A binder for this site on the DUF2019 domain-containing protein from Duganella rivi had to cover a largely aliphatic patch of helical surface while accommodating the charged side chains and loop backbone around it. All structures and outcomes described here were computed predictions, and none was tested experimentally.

Target sequence: MKFLQSERETLIGFVKNAVDYCENIESGNSKAANLAEKRNNKIVAQLGDFSTDFLKPLLSYPSNSVRFVAAAHLMKTEVRDDAAKVLHNLARCPSGLMALSARAILDIYSNVS

Starting minibinder, 81 residues: MDEIEELYKEYKKLFKEAIKKLNKKERKEYKKYGKFIEDLWKRYEKYRKNKKISEETEDFMNFLKYLLLAAISMLREVLNR

The binder faced the target with its second and third helices. On the second, E29 and Y33 hydrogen-bonded to the backbone of target G96, F36 lay against target I25, S30 and L97, and D39 and R43 hydrogen-bonded to target S30 and N34, respectively. On the third, N62, F63, Y66, L67 and M74 covered the target helix from L100 to I108, and D59 formed a salt bridge with target K76. Each step introduced mutations into the parent sequence, meaning the best binder up to that point, and was judged against it.

Step 1 combined E29N, R43S and F63M, and the variant was predicted to bind much more weakly. The mutations shortened the side chains that reached target G96 and N34 and removed the aromatic ring from target S101, A104 and I105. The variant could not be placed reliably on the target, so its contacts were unknown, and the parent sequence was kept.

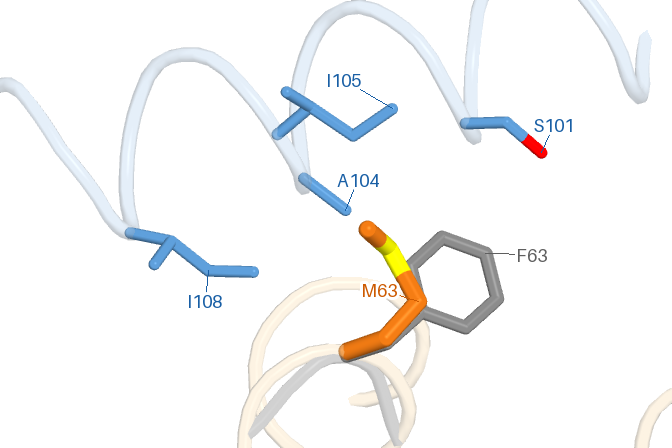
F63M overlaid on the parent pose near target S101, A104 and I105, with the old side chain gray, the new one orange and target residues blue. These views use one predicted model apiece and draw its polar contacts as dashes; the text counts only contacts that most of the models share.

Step 2 introduced E55D, F63Y, Y66R and A70W into the third helix, and the predicted effect was strongly negative. Binder Y63 and R66 retained the earlier packing, Y63 added a hydrogen bond to target S101, and W70 reached target R103 and D107. Binder K32 also gained a bond to the backbone of target E26. However, position 55 lost its marginal contact with target K76, and binder E29 released target G96. These modest losses did not readily explain so large a decline.

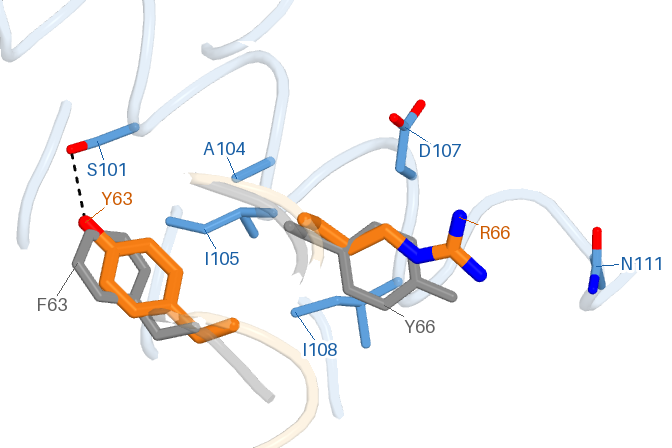
F63Y and Y66R beside target S101, A104, D107 and I108.

In step 3, E29S, D39H and L67Y were predicted to weaken binding greatly. The original acidic residues had hydrogen-bonded to target G96 and S30, while binder L67 had rested on target L100 and A104. No dependable complex emerged. Disrupted hydrogen bonds or crowding by the larger tyrosine could have been responsible.

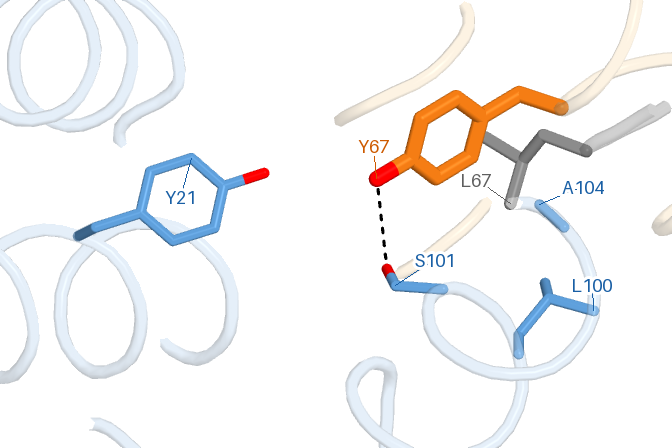
L67Y with target Y21, L100, S101 and A104.

Step 4 tested Y33H, D39N, Y66E and A70P, which together were predicted to be highly damaging. The binder tyrosines had covered target G96 and L97 on one side and A104, D107 and I108 on the other. The new arrangement was uncertain, but glutamate at position 66 may have been repelled by target D107, and proline may have distorted the third helix.

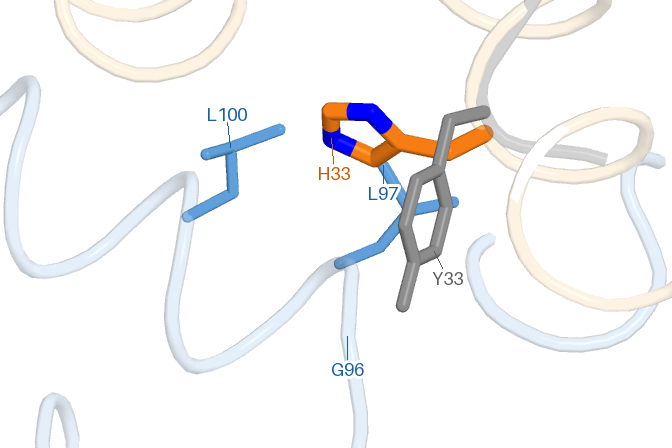
Y33H overlaid on the parent pose near target G96, L97 and L100.

With E29D, Y33F and Y66F in step 5, the modelled interaction became much weaker. These conservative mutations removed only a methylene group and the tyrosine hydroxyls, yet left no well-defined binding mode. Binder E29 and Y33 had both bonded to the backbone of target G96, suggesting a need for precise reach and polar groups there, although Y66F could also have contributed.

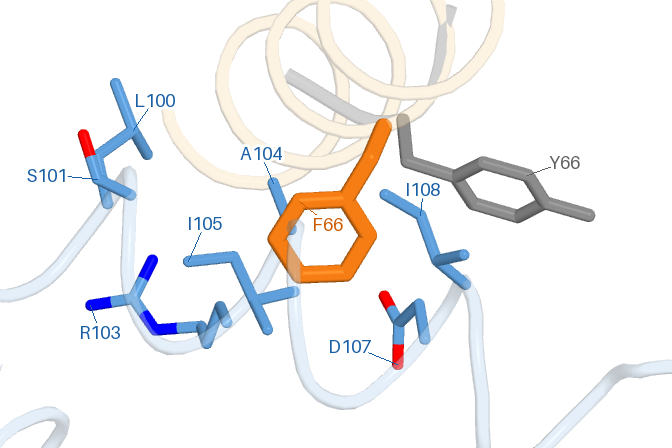
Y66F overlaid on the parent pose near target A104, D107 and I108.

Step 6 brought together Y33R, D59A, L67Q and A70M, giving a variant predicted to bind far more weakly. Its position on the target was unresolved. Alanine could not preserve the salt bridge to target K76, and polar side chains replaced those covering target L97, L100 and A104, so both charge pairing and nonpolar burial probably suffered.

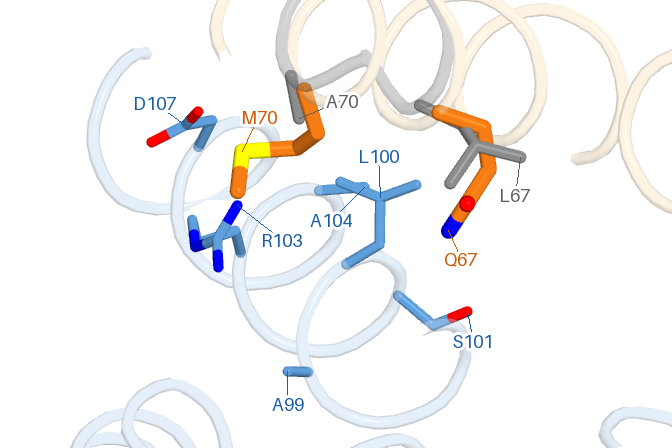
A70M and L67Q overlaid on the parent pose near target L100, R103 and A104.

In step 7, N62I, F63I, Y66W and L67R had a strongly negative predicted effect. All the replaced residues had lain against the target helix between L100 and I108, and no trustworthy contacts were obtained for their replacements. Placing a charged arginine against target L100 and A104 was one plausible cost, and reshaping the neighbouring aromatic residues was another.

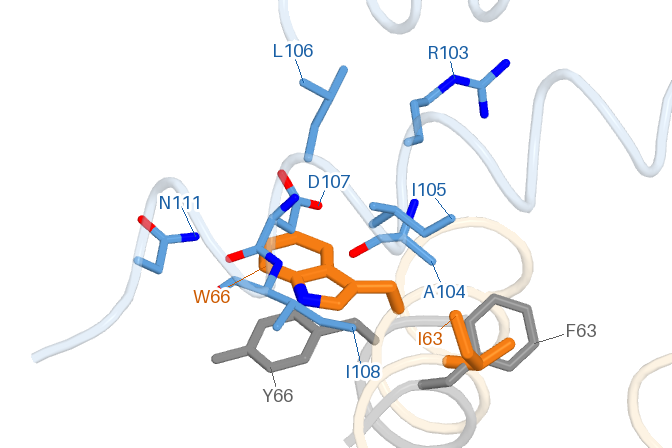
Y66W and F63I overlaid on the parent pose near target A104, I105 and I108.

Step 8 paired L40R with N62I, and the variant was predicted to bind more tightly. Binder L40, on the second helix, had made no persistent contact, whereas arginine formed a hydrogen bond with target N34 and a salt bridge with target E37. Binder I62 met target I108 as asparagine had, but offered it a nonpolar surface. Either change could have supplied the benefit. Elsewhere, binder K32 gained a bond to the backbone of target E26, and binder M74 left target L100. Both mutations entered the parent sequence.

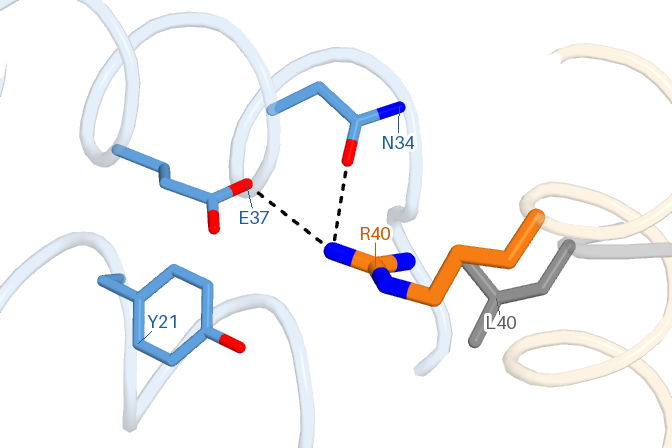
L40R with target Y21, N34 and E37.

Step 9 applied K35H, D39K and F63Y, which were predicted to weaken binding severely. Binder K35 had only grazed target S30, while D39 had contacted it and hydrogen-bonded to target N34. With no reliable complex to inspect, the charge reversal at position 39 and the added hydroxyl near target A104 and I105 both remained possible causes.

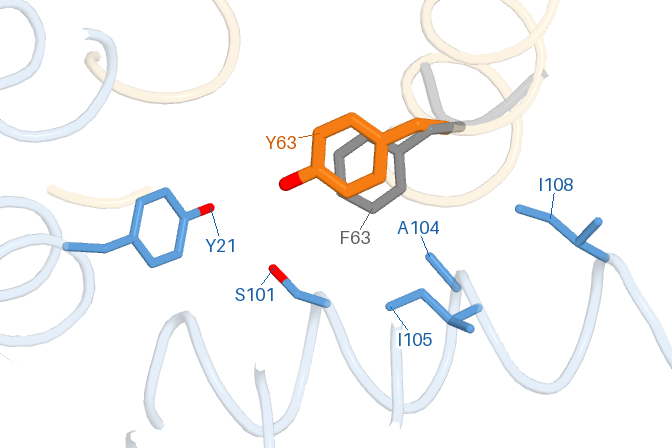
F63Y overlaid on the parent pose near target S101, A104 and I105.

In step 10, E29D, R40Y and A71M made the modelled interaction much weaker. Binder E29 had hydrogen-bonded to target S95 and G96, R40 had engaged target N34 and E37, and A71 had just reached target L100. The new contacts were uncertain, but aspartate may have fallen short of the loop, and tyrosine lacked the charge for a salt bridge.

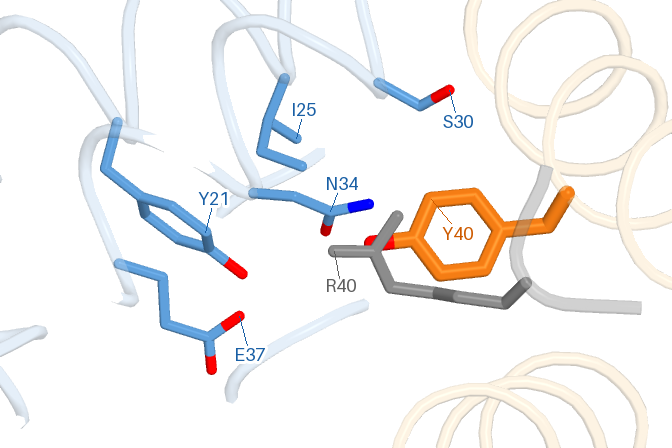
R40Y with target Y21, N34 and E37.

Step 11 introduced K52D, A70R and L79I, a combination predicted to be advantageous. Binder A70 had scarcely reached target L100, whereas arginine extended along target L100 and R103 and formed a salt bridge with target D107. Loop position 52 and third-helix position 79 had no lasting target contact before or after, making A70R the likeliest contributor, though it was not tested alone. Binder K32 exchanged its backbone bond to target E26 for a salt bridge, E29 and Y33 gained packing against target S95 and L100, respectively, and R40 lost its bond to target N34. The variant became the parent sequence.

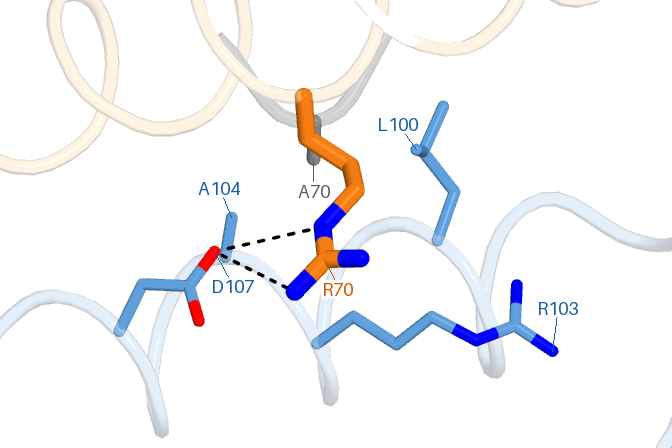
A70R with target L100, R103 and D107.

Step 12 tested D39N and E56M, and the predicted effect was strongly negative. Binder D39 had hydrogen-bonded to target S30, and binder E56 to target N41. The variant found no convincing placement. Methionine was a poor substitute for a hydrogen-bonding carboxylate, and the loss of negative charge from a lysine-rich binder may also have mattered.

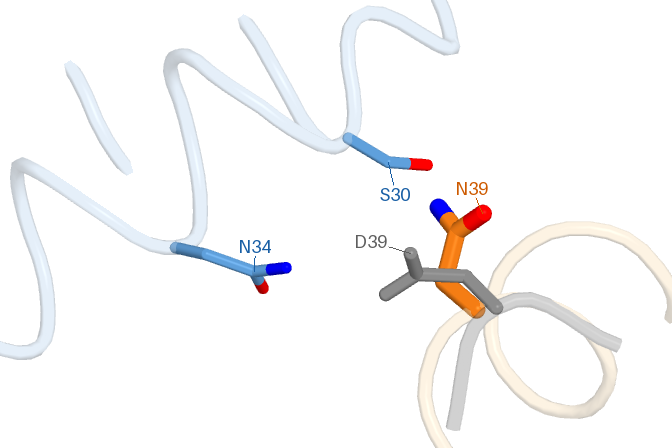
D39N overlaid on the parent pose near target S30 and N34.

With E29K and Y66W in step 13, the binder was predicted to bind much more weakly. Its E29 had rested against target S95, and its Y66 against target A104, D107 and I108. Reversed charge beside the loop or a bulkier ring against the helix could have spoiled the fit, but the complex was too uncertain to distinguish them.

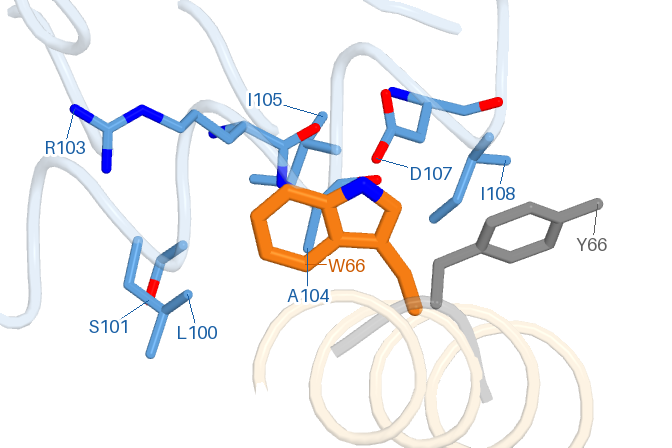
Y66W overlaid on the parent pose near target A104, D107 and I108.

Step 14 combined E55K, D59E and I62F, which were predicted to be very damaging. Target K76 had formed a salt bridge with binder D59 and lain near E55, so a lysine at position 55 may have repelled it. Phenylalanine may also have fitted target I108 less well than isoleucine. No reliable geometry was available to support either explanation.

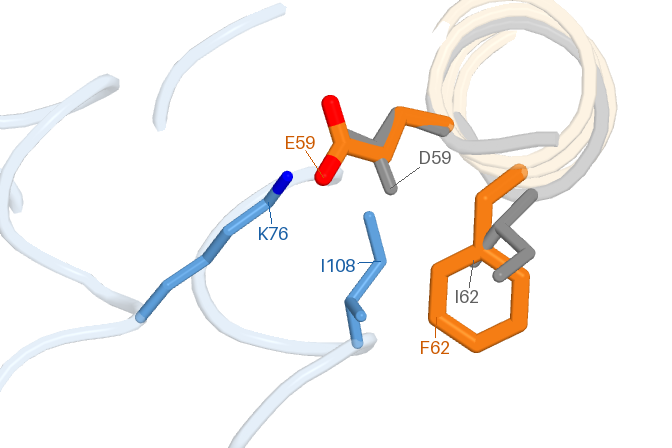
I62F and D59E overlaid on the parent pose near target K76 and I108.

In step 15, F36Y, E56R, L67I and R70Y were predicted to weaken binding sharply. The mutations put a hydroxyl on the ring covering target I25 and L97, reversed the charge facing target N41, altered the branching beside target L100 and removed the cation paired with target D107. The resulting orientation was unclear, and no single mutation could be blamed.

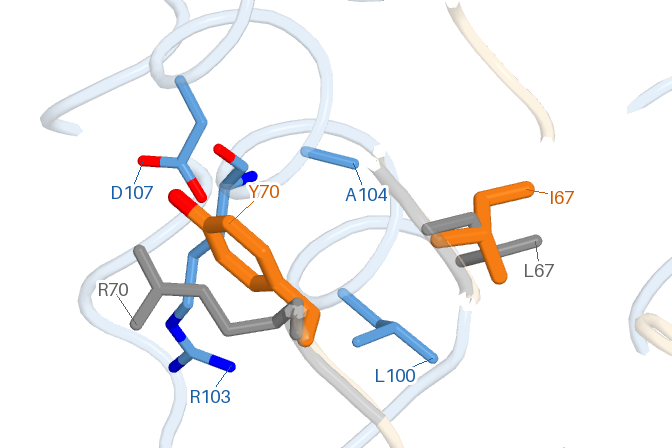
R70Y and L67I overlaid on the parent pose near target L100, R103 and D107.

Step 16 applied F36Y, E56Y and L67Q, and the modelled interaction became far weaker. Binder R70 was retained this time, yet the complex was again poorly defined. The recurrence of F36Y was consistent with target I25 and L97 preferring a purely nonpolar ring, but the side chains facing target N41 and L100 had changed as well.

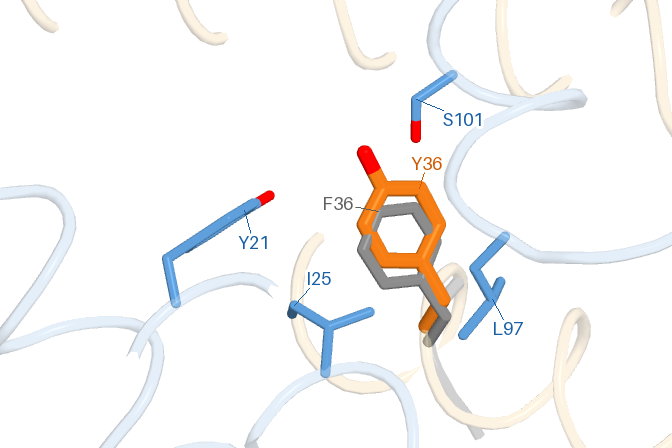
F36Y overlaid on the parent pose near target Y21, I25 and L97.

Step 17 combined Y11S, K31R, Y66H and L67V, which were predicted to strengthen binding. Binder H66 preserved the packing against target A104, D107 and I108 with a smaller ring, while V67 only brushed target L100 and A104, where leucine had packed against L100. Binder positions 11 and 31, on the first and second helices, remained without stable target contacts. Binder K35 gained a hydrogen bond to the backbone of target G28, but R40 lost its links to target Y21 and E37. Smaller side chains may have let the helices settle differently, although the contacts did not clearly explain the gain. All four mutations were carried forward.

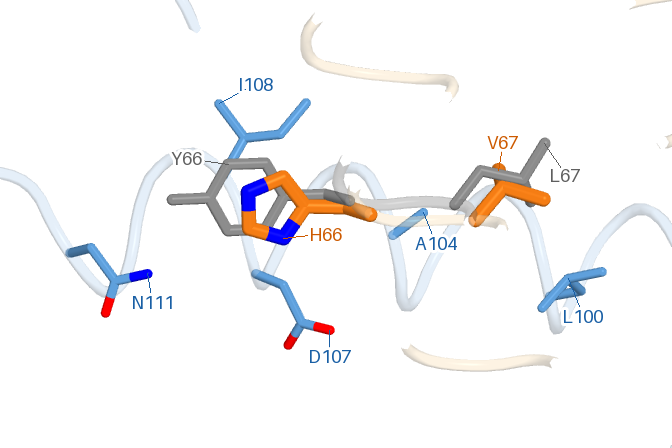
Y66H and L67V with target L100, A104, D107 and I108.

In step 18, I62L and R70K had a strongly negative predicted effect. Binder I62 had lain against target I108, and R70 had paired with target D107 despite sitting close to the like-charged target R103. Both mutations preserved chemical class, yet no dependable complex resulted, suggesting that isoleucine's branching, arginine's longer reach and flat guanidinium group, or both were important.

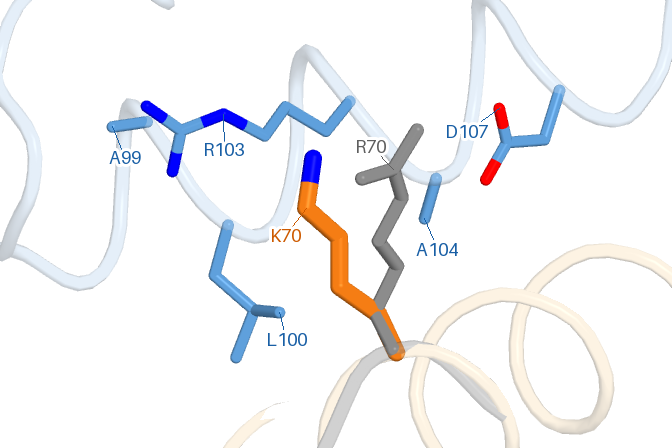
R70K overlaid on the parent pose near target L100, R103 and D107.

Step 19 introduced K35T, R43E and V67I, and the variant was predicted to bind much more weakly. Binder K35 had bonded to the backbone of target G28, R43 had engaged target N34 and E37, and V67 had made only light contact. The new interface was unresolved, but threonine was probably too short to keep the backbone bond, and glutamate may have been repelled by target E37. The parent sequence was retained.

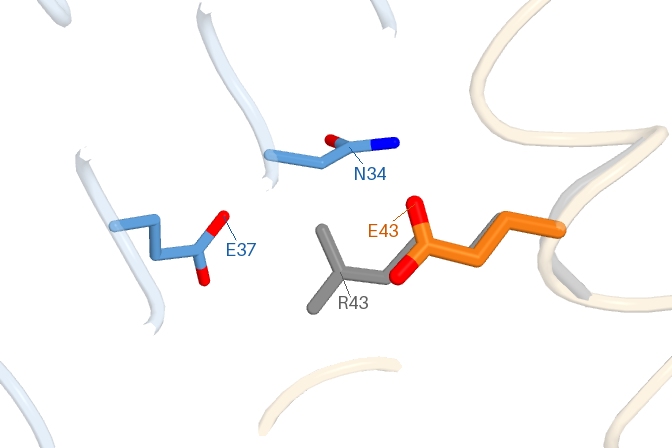
R43E overlaid on the parent pose near target N34 and E37.

The best design was the product of step 17. It carried Y11S, K31R, L40R, K52D, N62I, Y66H, L67V, A70R and L79I, had a confidently modelled interface, and was predicted to bind far more tightly than the starting design.

Final sequence: MDEIEELYKESKKLFKEAIKKLNKKERKEYRKYGKFIEDRWKRYEKYRKNKDISEETEDFMIFLKHVLLRAISMLREVINR

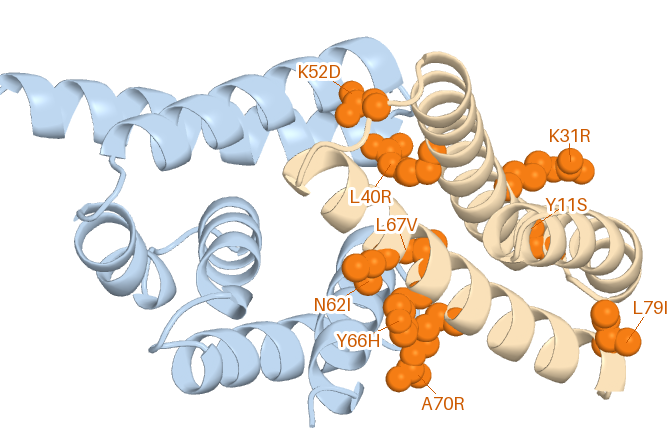
The final complex, with the target pale blue, the binder pale orange and side chains that differ from the start shown as orange spheres.

Overall, the predictions favored a closely fitted nonpolar centre, with binder F36 on target I25 and L97, F63 on target S101, A104 and I105, and I62 on target I108. Beside it, they accepted tyrosine or histidine at binder position 66 and leucine or valine at 67, and favored arginine at 70, which could both cover target L100 and pair with target D107. Around the rim, they favored binder E29 and Y33 at the backbone of target G96, D39 at target S30 and E56 at target N41. Acidic residues at binder positions 55 and 59 suited target K76, while long basic residues at 32, 35 and 43 reached target E26, G28 and E37, respectively. Binder R40 was retained, but its salt bridge did not persist.

The predictions disfavored combinations that reversed rim charges, altered the partners of target G96, replaced the central phenylalanines, or put bulky or polar residues at binder position 67. Because mutations were always made in groups, these preferences were inferences for any one position, but even conservative sets at the interface could greatly weaken predicted binding.